The target is an Lsr2 family protein from Rhodococcus: MVVVKKVVVTMVDDLDKKSPADETVEFSVDGVAYEIDLTAAHAAELRDALKKWIPHARKSNSAKSVNGAVTKSRPVADRDQSAAIREWAKGAGFEISARGRISTEVRRAYEKAV

The starting design is an 86-residue minibinder: SNFEEEVEVRITFRKMMRYIRGMAKFSKEDEAEIYRLMKELAERVVRIMEEAPEGESAESIMNKAMLAFIEFHMPIKAIAERARNQ

In silico complex, binder last:
Amino acid sequence: MVVVKKVVVTMVDDLDKKSPADETVEFSVDGVAYEIDLTAAHAAELRDALKKWIPHARKSNSAKSVNGAVTKSRPVADRDQSAAIREWAKGAGFEISARGRISTEVRRAYEKAV
Amino acid sequence: SNFEEEVEVRITFRKMMRYIRGMAKFSKEDEAEIYRLMKELAERVVRIMEEAPEGESAESIMNKAMLAFIEFHMPIKAIAERARNQ
């Protein structure tokens, strides 16, 4: 079993080194991948710079756009406070995207500390 | 035969500081301490992800990361309580 792991930490805008960043933009040029932390305004500027080119480009196969063997994820009813804890963390700037249940240890720690 | 699981953690310091500022009015010294704790949390989460043993599930990693965030919240509450009692 392989677990794909990714951490994104967004602190300050990389262009001006001063403003609080709103998002991280990922892009690649000629096979070299980059990440840049930007305010919403600077992220829009970067995306706008690409607008005239994108309609004329072919989208690469990084996304595997075919969903022919899609096993639809069933809506997971959050009976174990999983959604409540995740939504609290997300609103607090700590978002986890992973499948699975919140453990009893984590739930008890949350109830004690929050 | 290989199924990939995914774990992604996004830490946005601006959202986190906004959330924390809702707890109390902090001095400049308190905010500096809060920033240090936020950096420590980020480093801890990176270590959890990078040092996960081969074969550790996405669920286990998620629970470790969430526990780290909850434990980070404890000293933040203590700082807020002291700030409110000033």

The binder's strand runs between two target strands, pairing with Val4 to Thr10 on one side and Gly93 to Ser97 on the other. Its third helix lies against a largely hydrophobic target surface that includes Trp88, Phe94, Ile96 and Val106, while its first helix begins near target Asp22. All structures and outcomes here are computed predictions, and none has been checked by experiment. Each trial makes substitutions in the working design, the best binder so far, and is compared with it.

What happens with tyrosine in place of Thr12, at the end of the binder's strand?

Predicted binding is essentially unchanged, so Thr12 stays. Both residues form a backbone hydrogen bond with target Gly93, and tyrosine also rests against target Thr10 and Gly93. Nearby, binder Lys15 gains a hydrogen bond to the backbone of target Lys90, but binder Phe13 loses its bond to target Thr10. The gains and losses may cancel.

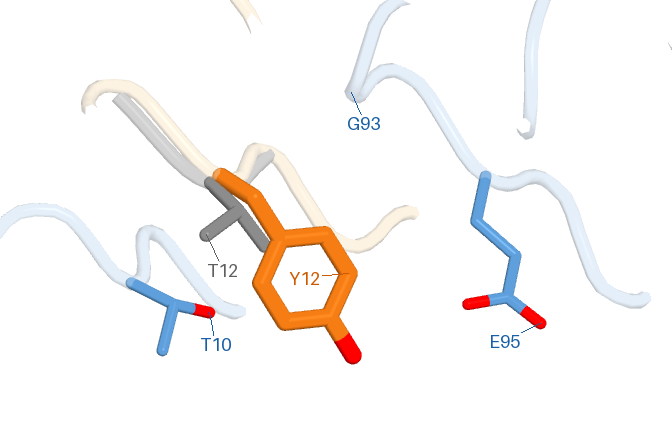
Tyrosine (orange) in place of Thr12 (gray) is shown with target Thr10, Gly93 and Glu95 (blue), the old binder overlaid on the new pose. Dashes in these pictures mark polar contacts in a single prediction; a bond that most other predictions lack is treated as absent in the text.

How does the design fare with lysine in place of His73, in the third helix?

Predicted affinity decreases, and His73 is retained. Lysine still touches target Trp88 and adds a hydrogen bond to the backbone of target Ala113. A plausible explanation is that histidine's flat ring suits the tryptophan surface better than a flexible, charged chain does.

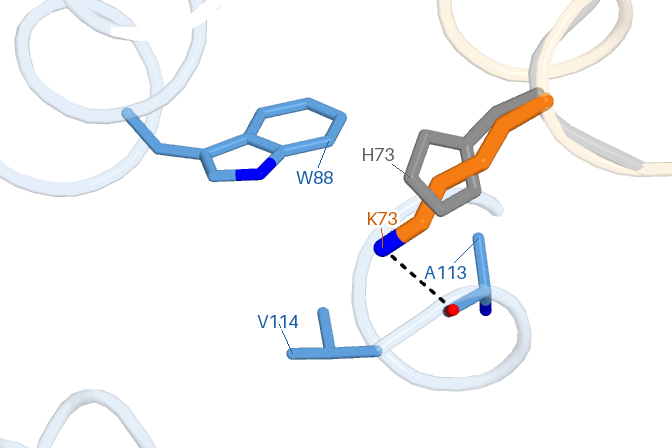
Lysine in place of His73 appears with target Trp88, Ala113 and Val114, the old binder overlaid on the new pose.

What follows from asparagine in place of Thr12, together with aspartate in place of Glu59 in the third helix?

The pair reduces predicted binding and is dropped. Asparagine keeps the backbone bond to target Gly93, and aspartate still touches target Gly100. Strand pairing shifts, however: binder Glu5 and Phe13 lose backbone bonds to target Val2 and Thr10, although binder Ile11 gains a bond to the latter. Asparagine's weaker preference for strands could contribute, but neither substitution is tested alone.

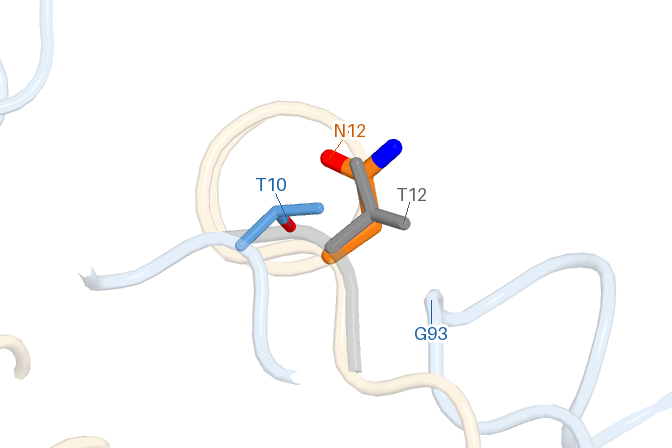
Asparagine in place of Thr12 appears with target Thr10 and Gly93, the old binder overlaid on the new pose.

What is the effect of alanine in place of Arg14 and arginine in place of Lys15, both in the first helix?

Predicted affinity increases, and both enter the working design. Binder Arg14 touched target Pro20 and formed a salt bridge with target Asp22, whereas alanine sits against target Ala21 and Glu23. Binder Arg15 keeps lysine's contact with target Gly93, reaches target Thr24 and forms salt bridges with target Glu26 and Glu35. Its broad, positive guanidinium group seems suited to this acidic patch, though the gain belongs to the pair.

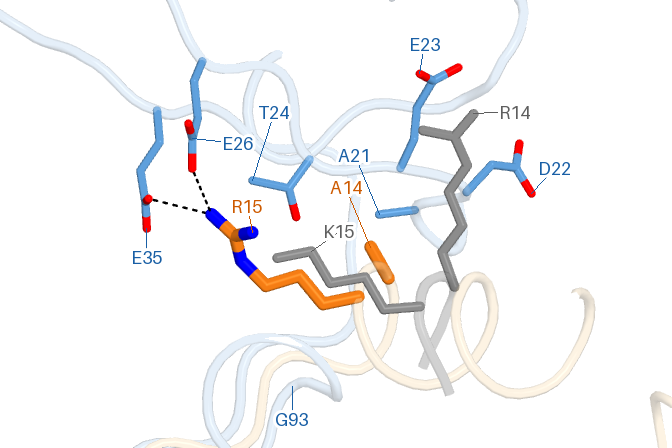
Alanine in place of Arg14 and arginine in place of Lys15 are shown with target Ala21, Asp22, Glu23, Glu26 and Glu35.

What about leucine in place of Arg15, with phenylalanine in place of Lys77 in the third helix?

Predicted binding is reduced, and neither is kept. Leucine retains only the contact with target Gly93, giving up the salt bridges, and binder Ala14 loses its contacts too. Phenylalanine cannot reproduce lysine's hydrogen bond to the backbone of target Ala113 and only grazes that residue. Either loss of polar interactions could be responsible.

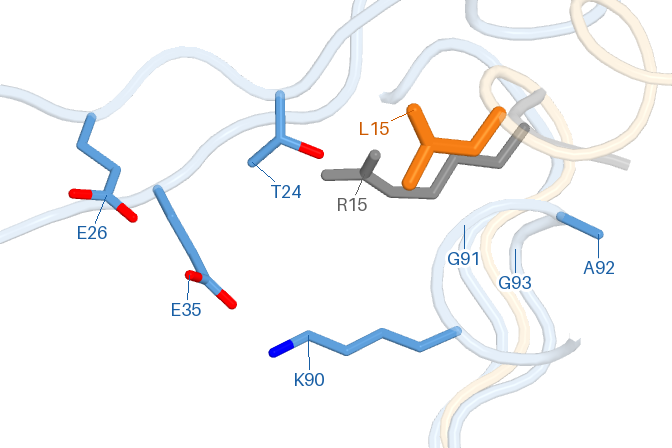
Leucine in place of Arg15 is shown with target Thr24, Glu26, Glu35 and Gly93.

How does aspartate in place of Glu8, in the strand, affect the design?

Predicted affinity holds about level, and Glu8 stays. The shorter side chain no longer lies against target Lys6, but the backbone bond to target Ser97 survives. This suggests that the backbone matters more here than side-chain reach.

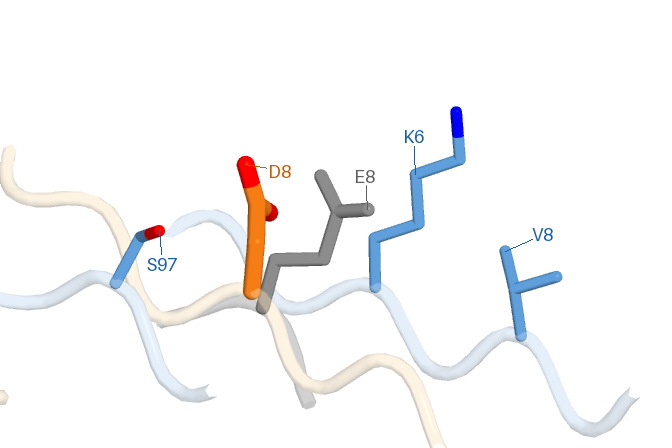
Aspartate in place of Glu8 is shown with target Lys6, Val8 and Ser97.

What comes of isoleucine in place of Val7 in the strand, plus threonine in place of Ser57 in a loop?

There is no appreciable change in predicted binding, so the working design stands. Isoleucine preserves valine's backbone bonds to target Val4 and Lys6 and its contact with target Ala98. It also reaches target Lys5 and Ile96, with no evident benefit. Binder position 57 merely skims the target's N-terminal end with either residue.

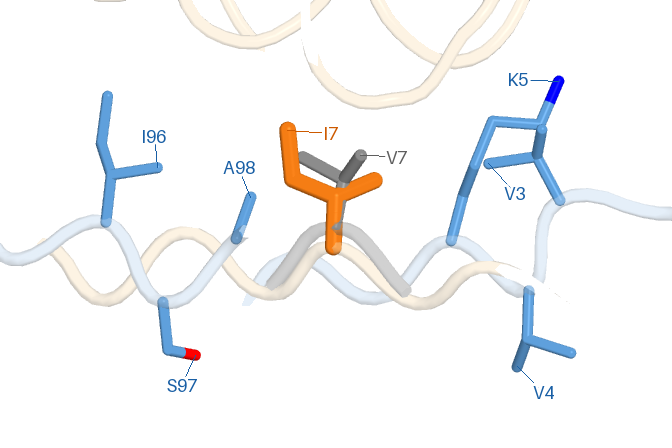
Isoleucine in place of Val7 is shown with target Val4, Lys5, Ile96 and Ala98.

What does arginine in place of Lys77 do?

It leaves predicted affinity much the same and is not adopted. Both residues touch target Ala113 and hydrogen-bond to its backbone, so either long donor appears adequate. Arginine's added contact with target Val114, at the very end of the chain, seems to count for little.

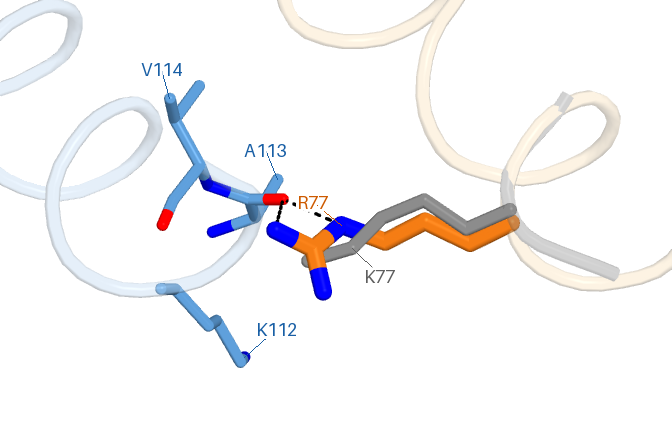
Arginine in place of Lys77 is shown with target Lys112, Ala113 and Val114.

How does the design respond to methionine in place of Phe3 in the opening loop and leucine in place of Ile61 in the third helix?

Predicted binding is about unchanged, and neither is carried forward. Methionine loses phenylalanine's backbone bond to target Val2, while leucine lies against target Lys5 as isoleucine did. Both positions appear to tolerate these hydrophobic exchanges.

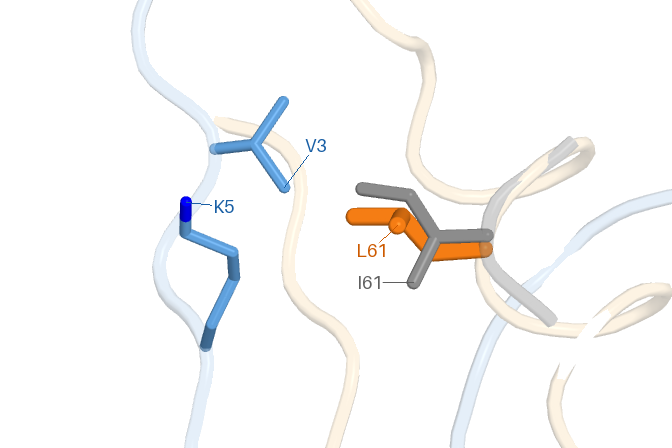
Leucine in place of Ile61 is shown with target Val3 and Lys5.

What happens with valine in place of Met66, midway along the third helix?

Predicted affinity scarcely moves, and Met66 remains. Methionine touches target Ile85, Ala89, Ile96 and Val106, while the shorter valine reaches only the latter two. New contacts might compensate: binder Arg21 forms a salt bridge with target Asp22, and binder Met74 meets target Ala113.

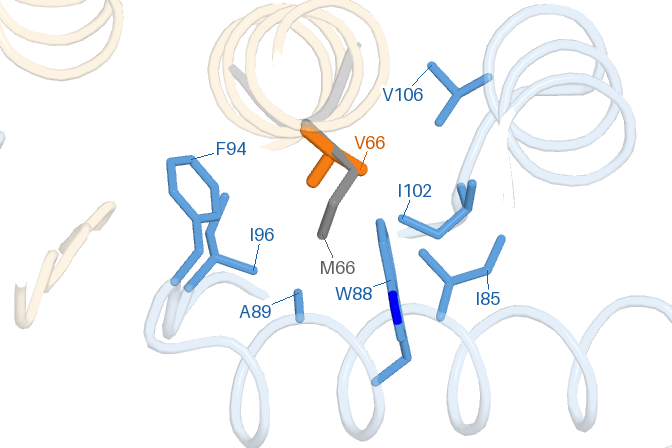
Valine in place of Met66 is shown with target Ile85, Ala89, Ile96 and Val106.

What results from leucine in place of Ala14, combined with proline in place of Met62 in the third helix?

Predicted affinity decreases sharply, and both are discarded. Methionine nestled among target Arg86, Ile96, Ala98, Gly100 and Ile102, of which proline retains only Ala98. Neighboring binder Asn63 also loses a hydrogen bond to target Ser103. Proline lacks a backbone amide hydrogen, so it may distort the helix as well as vacate the pocket. Leucine keeps contact with target Ala21 but loses target Glu23, and may share the blame.

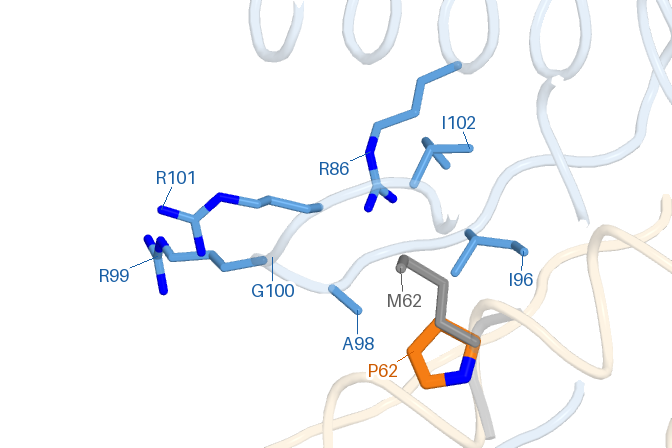
Proline in place of Met62 is shown with target Arg86, Ile96, Ala98, Gly100 and Ile102.

What is the effect of lysine in place of Arg10, in the strand?

Predicted binding is improved, and Lys10 joins the working design. It keeps arginine's contact with target Val8 and backbone bond to target Glu95, and adds a salt bridge with target Glu35. Since the charge is the same, the advantage probably lies in where the shorter side chain puts it.

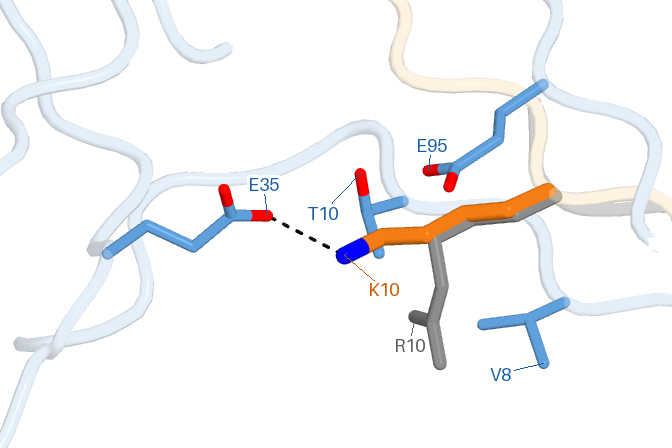
Lysine in place of Arg10 is shown with target Val8, Thr10, Glu35 and Glu95.

What about tryptophan in place of Val45 in the second helix, with phenylalanine in place of Asn63 in the third?

Predicted binding is greatly reduced, and the pair is rejected. The variant cannot be placed reliably on the target, so only the old contacts offer clues. Valine fitted against target Val7 and Phe94, where tryptophan may be too bulky. Asparagine hydrogen-bonded to target Ser103 and the backbone of target Arg101, which a phenyl ring cannot do. Either substitution could be disruptive.

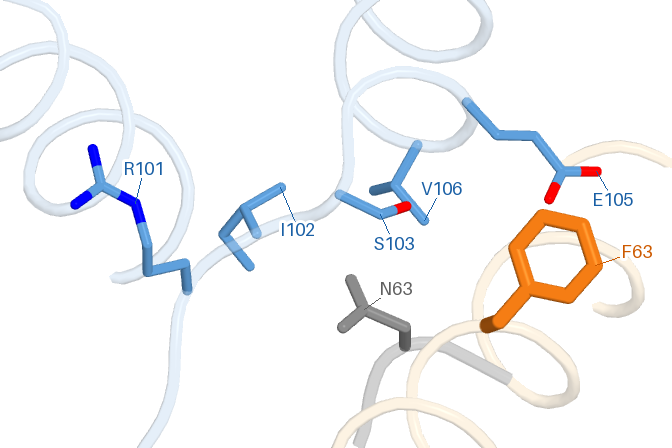
Phenylalanine in place of Asn63 appears with target Arg101, Ile102, Ser103 and Val106, the variant overlaid on the earlier design's pose.

How does the design fare with histidine in place of Arg15 and leucine in place of Ile61?

Predicted affinity decreases, leaving the working design as it is. Histidine hydrogen-bonds to target Thr24 but, being shorter and mostly uncharged, lacks arginine's salt bridges to target Glu26 and Glu35. Leucine maintains the contact with target Lys5 and was tolerated in an earlier pairing, making histidine the likelier cause.

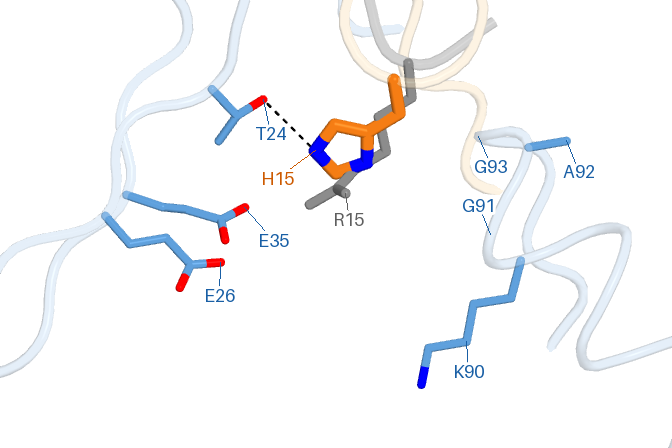
Histidine in place of Arg15 is shown with target Thr24, Glu26, Glu35 and Gly93.

What does arginine in place of Ala14 do on its own?

It brings a large decrease in predicted affinity, so Ala14 stays. The restored arginine trades alanine's contacts with target Ala21 and Glu23 for salt bridges to target Asp14 and Asp37. Meanwhile, binder Lys10 loses its bridge to target Glu35, and binder Arg15 loses target Glu26 and Thr24, picking up target Lys90 and Gly91. The new bridges seem to displace a more favorable arrangement, suggesting that alanine helps by letting its neighbors reach their partners.

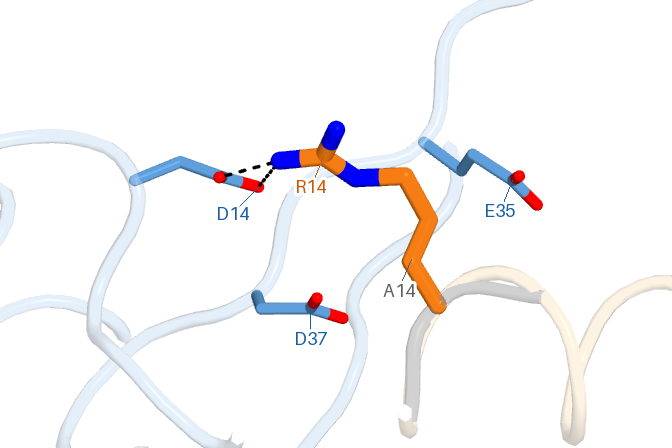
Arginine in place of Ala14 appears with target Asp14, Glu35 and Asp37, the old binder overlaid on the new pose.

What follows from leucine in place of Val9 in the strand and leucine in place of Tyr35 in the second helix?

Together they reduce predicted binding, and neither is kept. Binder Leu9 preserves the backbone bonds to target Lys6 and Val8 and the contact with target Phe94, adding target Ile96. Binder Leu35 loses tyrosine's contact with target Met11, which also parts from binder Lys39. That loss, or leucine's lower strand preference compared with valine, could explain the result.

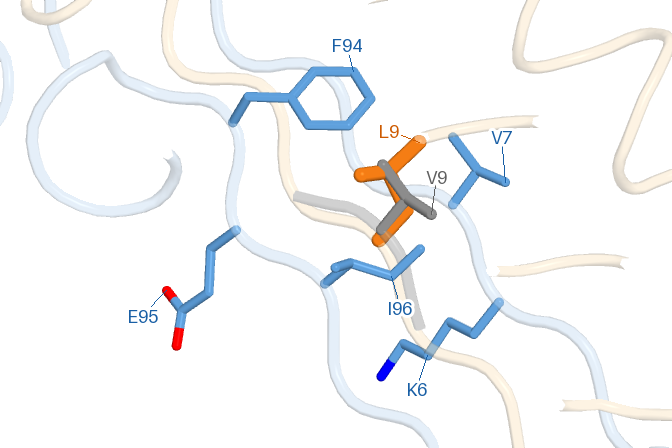
Leucine in place of Val9 is shown with target Lys6, Val7, Phe94 and Ile96.

What happens with tyrosine in place of Glu56, in the loop before the third helix?

Predicted binding is effectively unchanged, and Glu56 stays. Either residue only brushes target Val3, so the different chemistry probably has little to act on. Elsewhere, binder Glu59 loses a hydrogen bond to the backbone of target Arg101 and contacts appear near the target's ends, with no clear net effect.

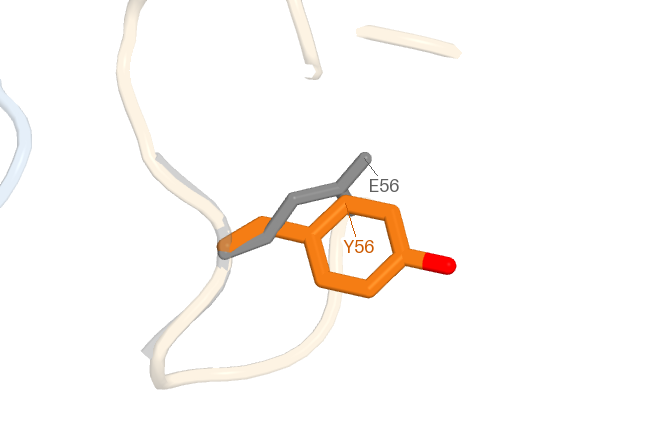
Tyrosine in place of Glu56 is shown, with no target residue near enough to draw.

The best design overall has higher predicted affinity than the start and a confidently modelled interface. It carries lysine in place of Arg10, alanine in place of Arg14 and arginine in place of Lys15.

Its sequence is: SNFEEEVEVKITFARMMRYIRGMAKFSKEDEAEIYRLMKELAERVVRIMEEAPEGESAESIMNKAMLAFIEFHMPIKAIAERARNQ

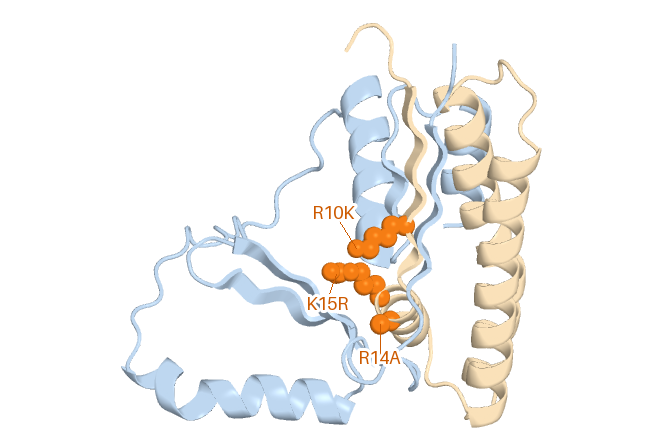
The final complex has the target in pale blue and the binder in pale orange, with binder Lys10, Ala14 and Arg15 as orange spheres.

Against this target, the predictions favor a binder strand, positions 7 to 12, that pairs with target backbone along both edges. Hydrophobic side chains surround it: binder Val9, Ile11, Met16, Val45 and Phe69 cover target Phe94, while binder Met62, Met66 and Ile70 cover the surface around target Ile96 and Val106. Valine is tolerated at binder position 66. The predictions also favor keeping binder Asn63 as a hydrogen-bonding partner for the target loop around Ser103, histidine over lysine at position 73 beside target Trp88, and lysine or arginine at position 77.

The predicted gains lie at the acidic patch of target Glu26 and Glu35, best served among these variants by binder Lys10 and Arg15 with a small alanine at position 14. Arginine at 14 is clearly disfavored in that setting. Paired substitutions argue, less decisively, against removing the charge at binder position 15, putting proline at 62, placing bulky aromatics at 45 and 63, or using leucine at 9 and 35. Extra contacts at the edges bring little predicted benefit, and a new salt bridge appears to help only when the surrounding interactions survive.